# Nanobody mutations against a molybdopterin synthase sulfur carrier subunit

The target is the molybdopterin synthase sulfur carrier subunit from Rhodopirellula sp.

Target sequence: MIIEVLLFAAARELTGREAVQVEVEVSTPRQHGTAGTDISASGEGESAGEESAACVRASCIRQALMQQCPELQPLLPSCRIAVDCEYVGPDARVRPGAEVALIPPVSGG

Starting nanobody, numbered sequentially along the chain: QVQLQESGGGLVQAGGSLRLSCAASGNTSILHELGWYRQAPGKEREFVAAISRRLFPIYADSVKGRFTISRDNAKNTVYLQMNSLKPEDTAVYYCASLTGKYWGQGTQVTVSS

Folding the sequences together gives this model.
């Protein structure tokens, strides 16, 4: 699953890009040792695991950014992820076509 | 090379509304994210809201749901609609780029109880 991540402020400056595309593996439920990853074992309710709709967690997007965009590594731990213009936690589900942004710290207070 | 000019500040009663404007001039093609910071007396400057040229807004948690940022790329102008104002919103509001490289001179917002 390819996700476009908009890069704000210092993230855009480090990469020279307004957005990056990352590949995130979509987990399918209840299969171990296949190409898919079982996301129902997370302990959080995931509609993609129950409804077969493709979806990924925001934490997986952060990990994909860490692995696929090494220039972002110094900033990533301090950045927030926004999905469809709302800040989200690591367990948030992200559907194909959602608008995703990586937002570095923007204030000291 | 870039100038940011704020307007729309003033005095308003709690629960009231104000709309701030920030007009950008000069080499505006380098202004990717524009937004607002504020500084209350005796406090550190804090982020309020910003919006990208792709019209992707971001908000500080303290203002989400009360403030709305918008942007007119043709006019190089960013707006902050501030609703349900509280005395805690009293501050000098600065238009700025999100990188902190460009700043306006600030406009005073005072919310009386």

All structures and binding outcomes described here are computed predictions, and none comes from an experiment.

## Leu98Trp

Leu98, in the binder's CDR3, packs against target Phe8, Ala9 and Val106. With tryptophan in its place, the variant is predicted to bind far more weakly than the starting design, which remains the incumbent (the best design so far). No reliable pose emerges. The indole ring is probably too large for the space that leucine occupies.

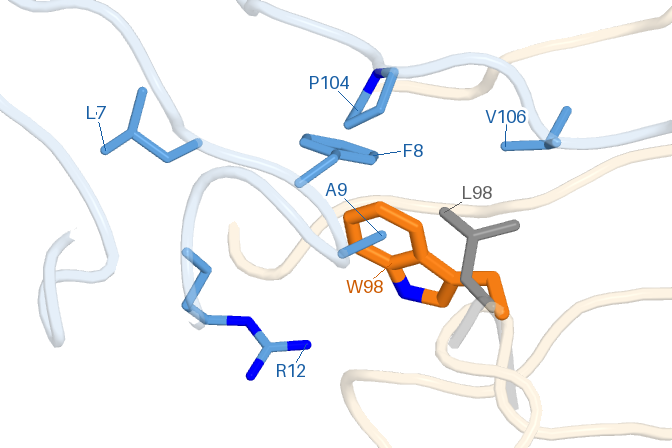
Leu98Trp overlaid on the incumbent's pose near target Phe8, Ala9 and Val106, with the old side chain gray, the new one orange and target residues blue. In every panel, a dashed line is a polar contact in that particular model; the text follows the consensus of the predictions, so the two can differ.

## Arg54Tyr

In CDR2, binder Arg54 forms a salt bridge with target Glu4 and lies against target Leu6, both on a strand. Mutation to tyrosine gives weaker predicted binding and is not kept.

Tyr54 gives up those contacts and hydrogen bonds to target Glu18, which loses its hydrogen bond with binder His32 and its salt bridge with binder Arg53. A neutral hydroxyl seems a poor exchange for charge pairing on this acidic part of the target.

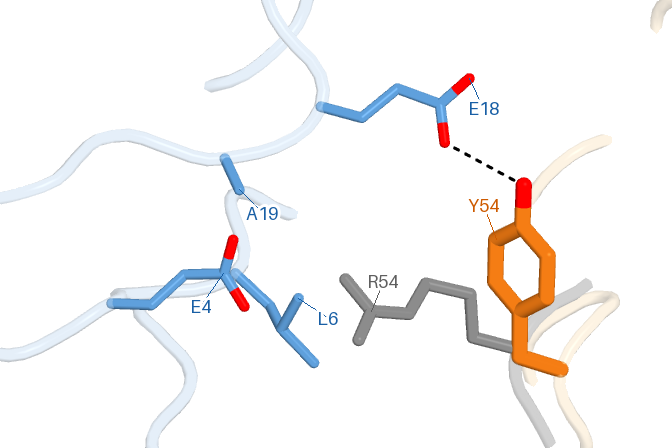
Arg54Tyr with target Glu4, Leu6 and Glu18.

## Glu33Met and Phe56Arg

Binder Glu33, in CDR1, rests on target Phe8, hydrogen bonds to the backbone of target Ala9 and forms a salt bridge with target Arg12. Binder Phe56, in CDR2, sits among target Leu6, Phe8, Ala82, Cys85, Glu99 and Ala101. The variant carrying Glu33Met and Phe56Arg is predicted to bind much more weakly and is discarded.

The complex cannot be modelled with confidence. Methionine removes a carboxylate from polar partners, while arginine brings charge to a mostly nonpolar patch, so either could be responsible.

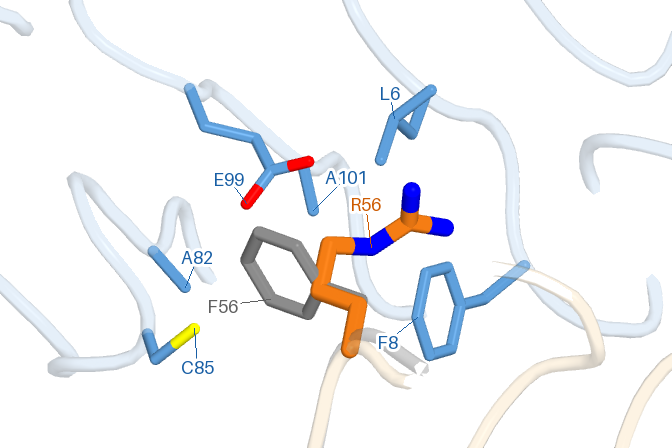
Phe56Arg overlaid on the incumbent's pose, with target Leu6, Phe8, Cys85 and Glu99.

## Ser52Asn

Ser52 of the binder's CDR2 touches target Phe8 and here becomes asparagine. The variant is predicted to bind more tightly and becomes the incumbent.

Asn52 touches the same ring. Elsewhere, binder Lys101 gains a salt bridge with target Glu13, and binder Asp61 loses one with target Arg80. The larger amide may fit better against Phe8, but the contacts offer no clear explanation.

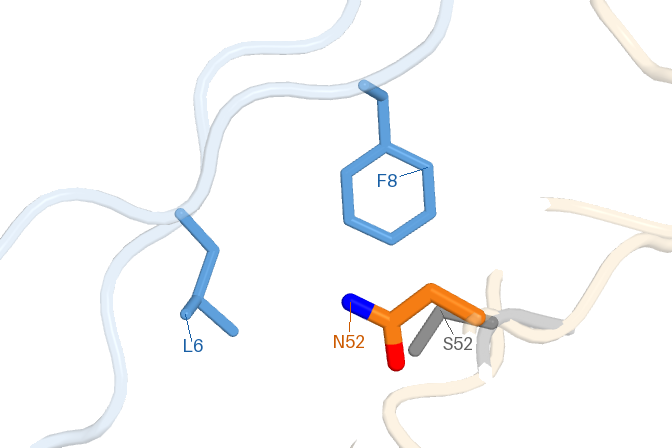
Ser52Asn with target Leu6 and Phe8.

## Phe56Ile

Isoleucine replaces binder Phe56, whose ring spans the patch around target Leu6, Phe8 and Ala101. Predicted binding is far weaker, so phenylalanine stays.

Ile56 reaches only target Leu6 and Glu99, and binder His32 loses its hydrogen bond to target Glu18. Hydrophobicity alone appears insufficient, since a short, branched side chain cannot cover the surface that a flat ring does.

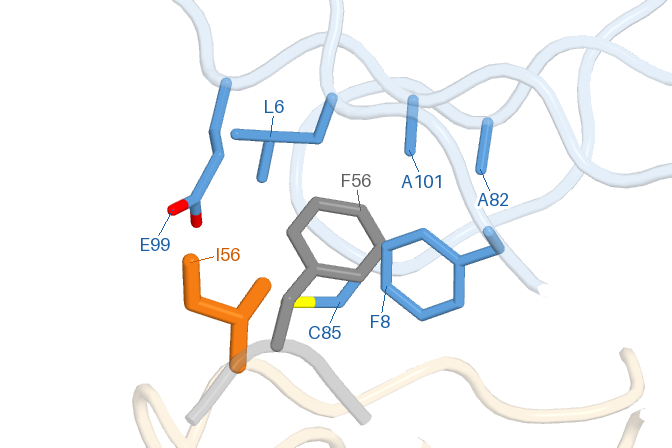
Phe56Ile with target Leu6, Phe8, Ala82, Cys85, Glu99 and Ala101.

## Tyr59Phe

Binder Tyr59, in CDR2, only grazes target Tyr87. Removing its hydroxyl leaves predicted binding about the same, and the incumbent stands. Phe59 makes the same marginal contact, which suggests that the hydroxyl contributes little to the interface.

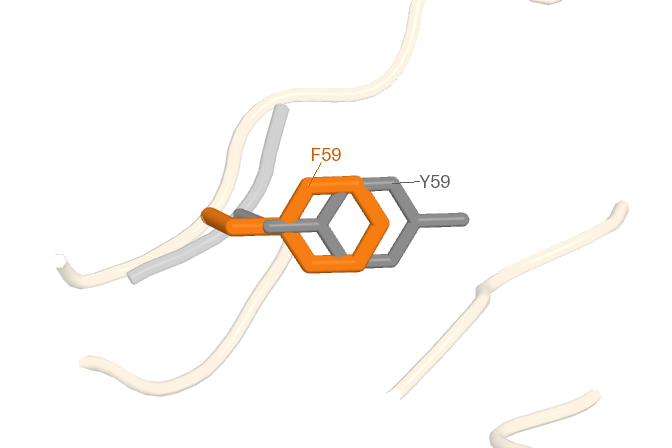
Tyr59Phe, with no target residue close enough to be drawn.

## Glu33Val and Ile58Phe

This variant puts valine at binder Glu33, the partner of target Phe8, Ala9 and Arg12, and phenylalanine at binder Ile58, a CDR2 residue lying against target Phe8 and Ile103. It is predicted to bind far more weakly, and neither mutation is retained.

Its placement on the target is uncertain. Valine cannot make the polar bonds of glutamate, and a ring at position 58 may crowd its neighbors, but the two effects cannot be separated.

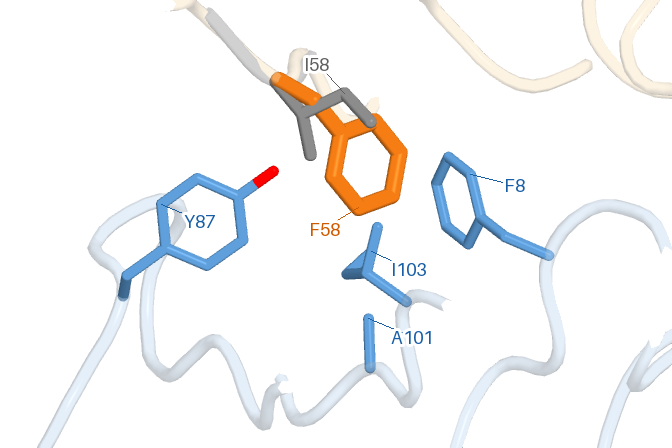
Ile58Phe overlaid on the incumbent's pose, with target Phe8, Tyr87 and Ile103.

## His32Asn and Glu33Trp

Binder His32, in CDR1, contacts target Arg12 and hydrogen bonds to target Glu18, while the adjacent Glu33 engages target Phe8, Ala9 and Arg12. Changing them to asparagine and tryptophan, respectively, yields much weaker predicted binding, and the incumbent is unchanged.

No dependable binding mode is found. Asparagine offers less packing surface than histidine, and tryptophan puts bulk where a carboxylate was. This variant does not show which matters more.

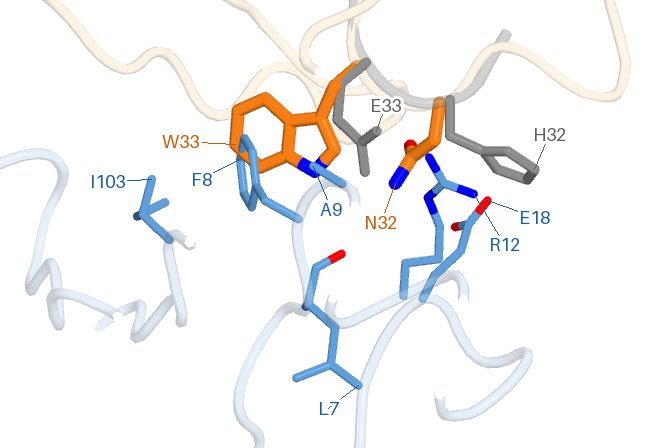
His32Asn and Glu33Trp overlaid on the incumbent's pose, with target Phe8, Ala9, Arg12 and Glu18.

## His32Tyr and Gly100Pro

Tyrosine replaces binder His32, which lies against target Arg12 and Glu18, and proline replaces binder Gly100, a CDR3 residue with no consistent target contact. The pair is predicted to bind more tightly, and both mutations join Asn52 in the new incumbent.

Tyr32 keeps the packing but not the hydrogen bond to Glu18, and Pro100 brushes target Glu13. Binder Thr99 gains hydrogen bonds to target Arg12, including a backbone bond, and binder Tyr37 meets target Gly109. Binder Leu98 loses contact with target Val106, and the salt bridge from binder Lys101 to target Glu13 disappears.

Proline may stiffen CDR3 in a shape that presents Thr99 to the target's helix, and tyrosine may give Arg12 a broader surface. Neither mutation can be credited on its own.

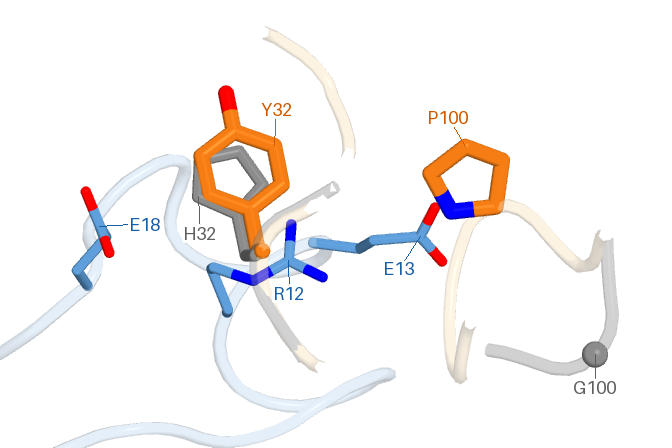
His32Tyr and Gly100Pro with target Arg12, Glu13 and Glu18.

## Thr99Met

Binder Thr99 packs against target Ala9 and Glu13 and hydrogen bonds to target Arg12 and the Ala9 backbone. The methionine variant is predicted to bind about as tightly as the incumbent and is not adopted.

Met99 keeps the packing and the backbone hydrogen bond with Arg12, loses the other hydrogen bonds and reaches target Ala10. The added nonpolar contact plausibly offsets the missing hydroxyl.

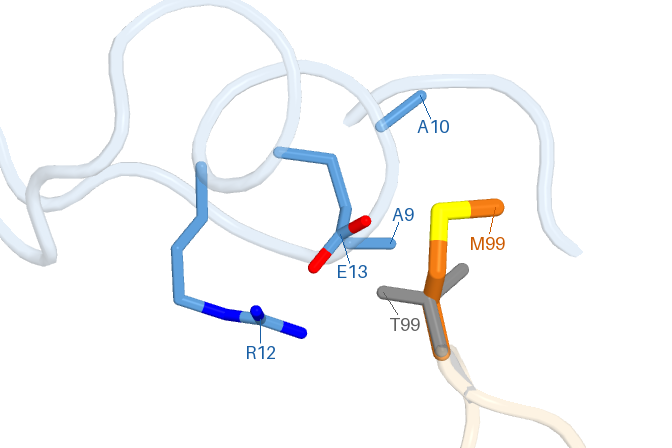
Thr99Met with target Ala9, Ala10, Arg12 and Glu13.

## Phe56Lys

Binder Phe56, nestled against target Leu6, Phe8 and their neighbors, is mutated to lysine. The prediction is for far weaker binding, and the mutation is dropped.

The variant has no well-defined pose. Although target Glu99 is nearby, the patch is mainly nonpolar, and a flexible, charged chain probably cannot replace the packing of the ring.

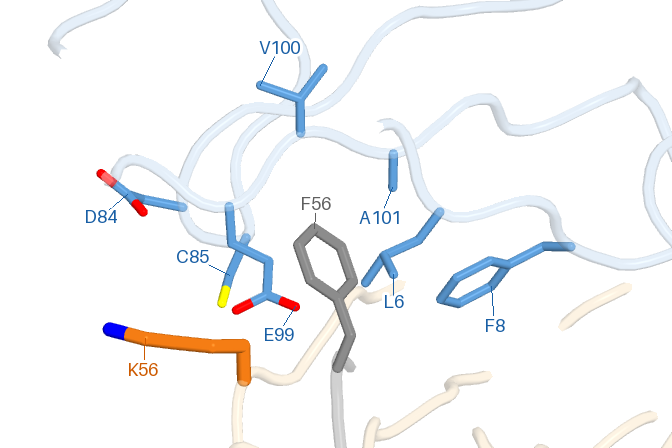
Phe56Lys with target Leu6, Phe8, Cys85, Glu99 and Ala101.

## Tyr32Lys and Arg54Tyr

Lysine takes the place of binder Tyr32, which rests on target Arg12 and Glu18, and tyrosine that of binder Arg54, which contacts target Glu4 and Leu6. This variant is predicted to bind much more weakly, leaving the incumbent in place.

No trustworthy pose is obtained. Arg54Tyr alone is unfavorable in the starting design and likely contributes here. Lys32 may add a penalty by placing positive charge beside target Arg12.

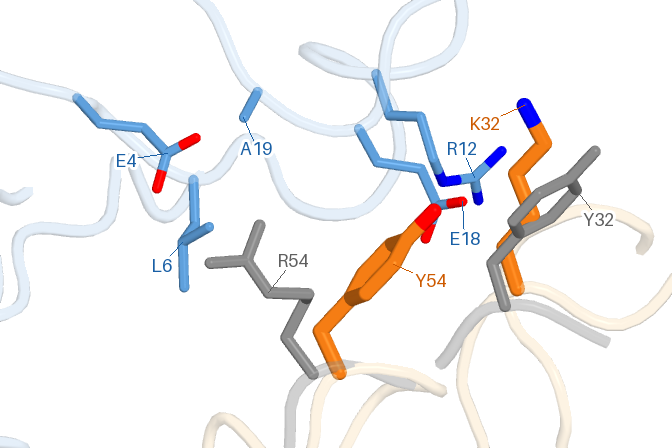
Tyr32Lys and Arg54Tyr overlaid on the incumbent's pose, with target Glu4, Leu6, Arg12 and Glu18.

## Glu33Leu

Leucine is substituted for binder Glu33, which touches target Phe8 and makes polar bonds to target Ala9 and Arg12. Binding is predicted to be far weaker, and glutamate is retained.

The modelling does not settle on a pose. Leucine is close to glutamate in size, so the likely cause is loss of the carboxylate, which would leave the target's backbone at Ala9 without its hydrogen-bond partner.

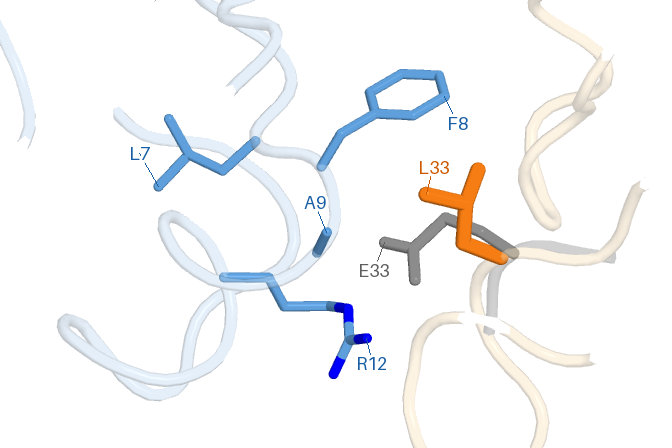
Glu33Leu overlaid on the incumbent's pose, with target Phe8, Ala9 and Arg12.

## Ile58Val

Binder Ile58 lies against target Phe8 and Ile103, and valine shortens it by one carbon. The variant is predicted to bind more weakly and is set aside. Val58 touches the same residues, so the contacts do not account for the loss, though the smaller side chain may fill the space less snugly.

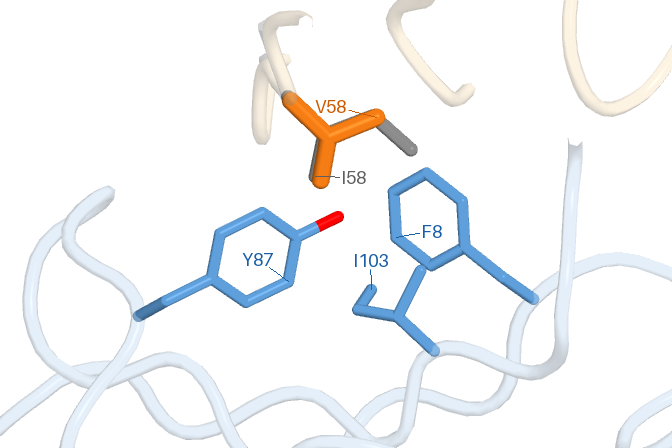
Ile58Val with target Phe8, Tyr87 and Ile103.

## Pro57Tyr

Pro57, in the binder's CDR2, contacts Cys85 in a target loop. With tyrosine here, predicted binding is tighter, and the variant takes over as the incumbent.

Tyr57 still contacts Cys85. Binder Ile58 trades its contact with target Phe8 for one with target Tyr87, and binder Lys101 loses touch with target Gly109. Removing proline's backbone constraint may let CDR2 settle differently, or the ring may cover Cys85 more fully.

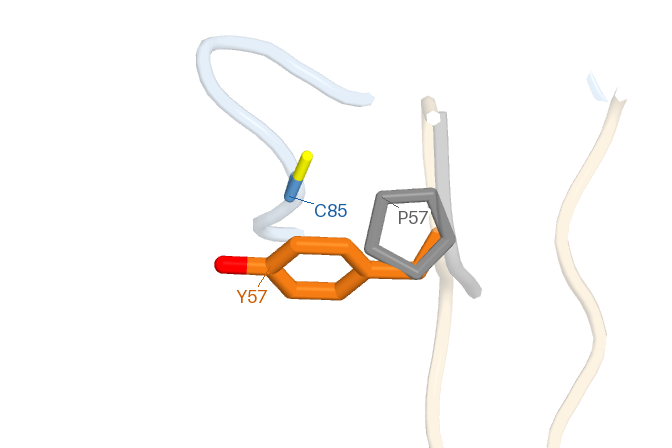
Pro57Tyr with target Cys85.

## Tyr32Val and Phe56Tyr

Binder Tyr32 packs against target Arg12 and Glu18, and binder Phe56 occupies its usual patch, which now includes target Val100. Combining valine at 32 with tyrosine at 56 gives far weaker predicted binding, and neither is carried forward.

Val32 touches only Arg12. Tyr56 keeps the ring's contacts except Val100 and adds hydrogen bonds to the backbone of target Ala82, Cys85 and Glu99. These bonds evidently do not rescue the variant. The cost could lie in burying a hydroxyl, in losing the ring at 32, or in both.

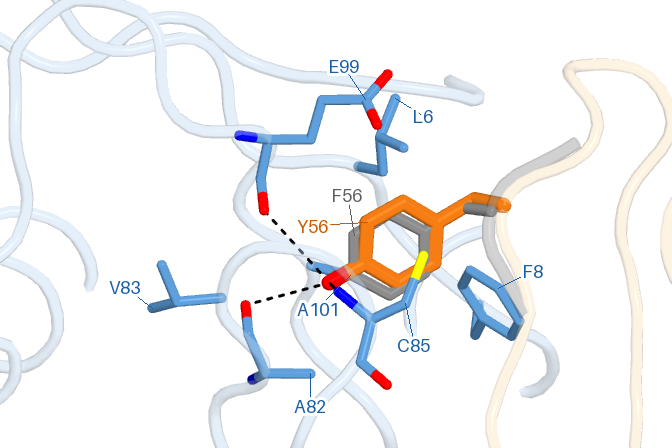
Phe56Tyr with target Leu6, Phe8, Ala82, Cys85, Glu99 and Ala101.

## Tyr32Ile and Phe56Trp

Binder Tyr32, beside target Arg12 and Glu18, becomes isoleucine, and binder Phe56, on the patch around target Leu6 and Phe8, becomes tryptophan. The variant is predicted to bind much more weakly, so the incumbent holds.

Ile32 loses Glu18, and Trp56 reaches target Ile103 in place of Val100. Binder Arg54 loses its salt bridge to target Glu4, and binder Ile58 moves from target Ile103 to Glu86. Binder Glu33 and Tyr37 gain packing on target Ala9 and Val106, respectively. The larger ring may displace its CDR2 neighbors, although Ile32 could also explain the result.

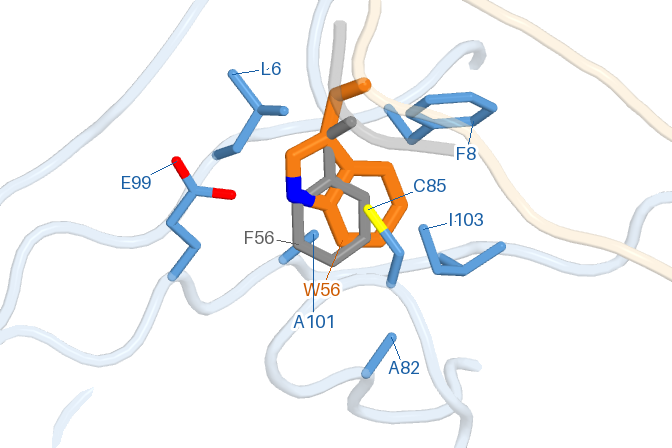
Phe56Trp with target Leu6, Phe8, Ala82, Cys85, Ala101 and Ile103.

## Glu33Asp

Aspartate shortens binder Glu33, which contacts target Phe8, Ala9 and Arg12, while preserving its charge. Predicted binding is essentially unchanged, and the incumbent keeps glutamate.

Asp33 retains the Phe8 contact and the hydrogen bond to the Ala9 backbone but lacks the salt bridge with Arg12. The bond to the backbone therefore seems more important than the salt bridge.

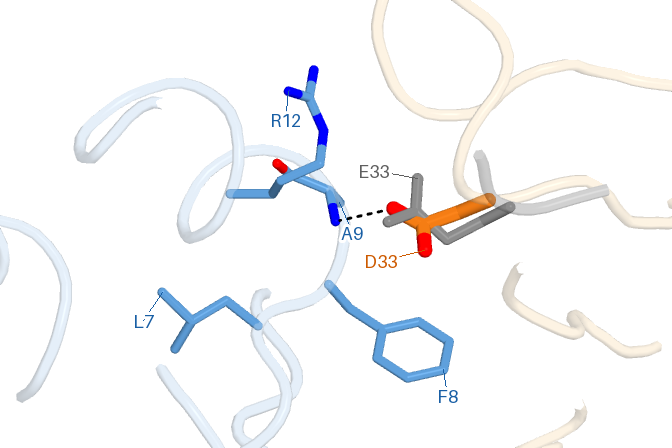
Glu33Asp with target Phe8, Ala9 and Arg12.

## Glu33Trp

Tryptophan, now as the only mutation, replaces binder Glu33 next to target Phe8, Ala9 and Arg12. The variant is predicted to bind far more weakly and is not kept.

It cannot be placed reliably on the target. As with leucine, the missing carboxylate is the likely cause, perhaps compounded by bulk. This mutation could by itself account for the earlier result with His32Asn and Glu33Trp.

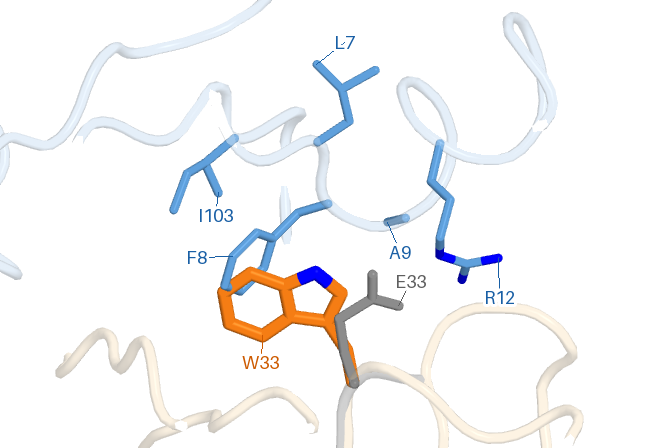
Glu33Trp overlaid on the incumbent's pose, with target Phe8, Ala9, Arg12 and Ile103.

## The resulting design

The best design overall carries His32Tyr, Ser52Asn, Pro57Tyr and Gly100Pro. It is predicted to bind far more tightly than the starting nanobody, and its interface is modelled with confidence.

Final sequence: QVQLQESGGGLVQAGGSLRLSCAASGNTSILYELGWYRQAPGKEREFVAAINRRLFYIYADSVKGRFTISRDNAKNTVYLQMNSLKPEDTAVYYCASLTPKYWGQGTQVTVSS

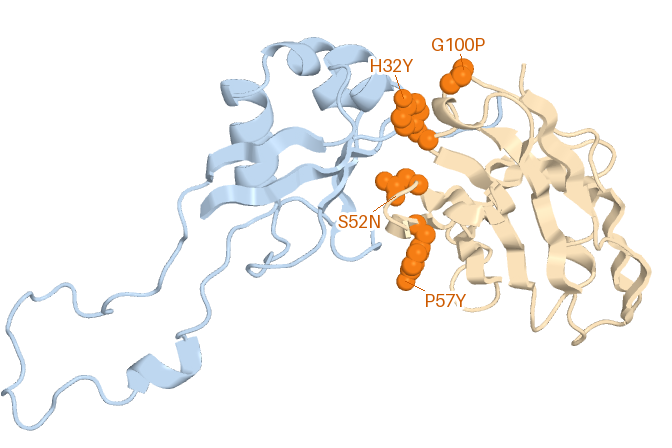
The final complex, with the target pale blue, the binder pale orange and side chains that differ from the start as orange spheres.

## What the target wants from a binder

The predictions favor phenylalanine at binder position 56, covering the largely nonpolar patch around target Leu6, Phe8, Ala82 and Ala101. They also favor a carboxylate at 33, either glutamate or aspartate, that can hydrogen bond to the backbone of target Ala9.

Around these anchors, they prefer Arg54 opposite target Glu4, isoleucine over valine at 58 against target Ile103, Asn52 beside target Phe8 and Tyr57 against target Cys85. Tyr32 and Pro100, which flank target Arg12 and Glu13, are supported only as a pair. Position 99 accepts threonine or methionine, and 59 either tyrosine or phenylalanine. In the final model, binder framework residues Tyr37, Phe47 and Trp103 meet the target's C-terminal tail and Lys64 pairs with target Glu86, but no variant tests them.

The predictions argue against nonpolar residues at 33, isoleucine or lysine at 56, tyrosine at 54 and tryptophan at 98. Tyrosine, tryptophan or arginine at 56, and the loss of an aromatic ring at 32, also warrant caution, though they appear only alongside other mutations.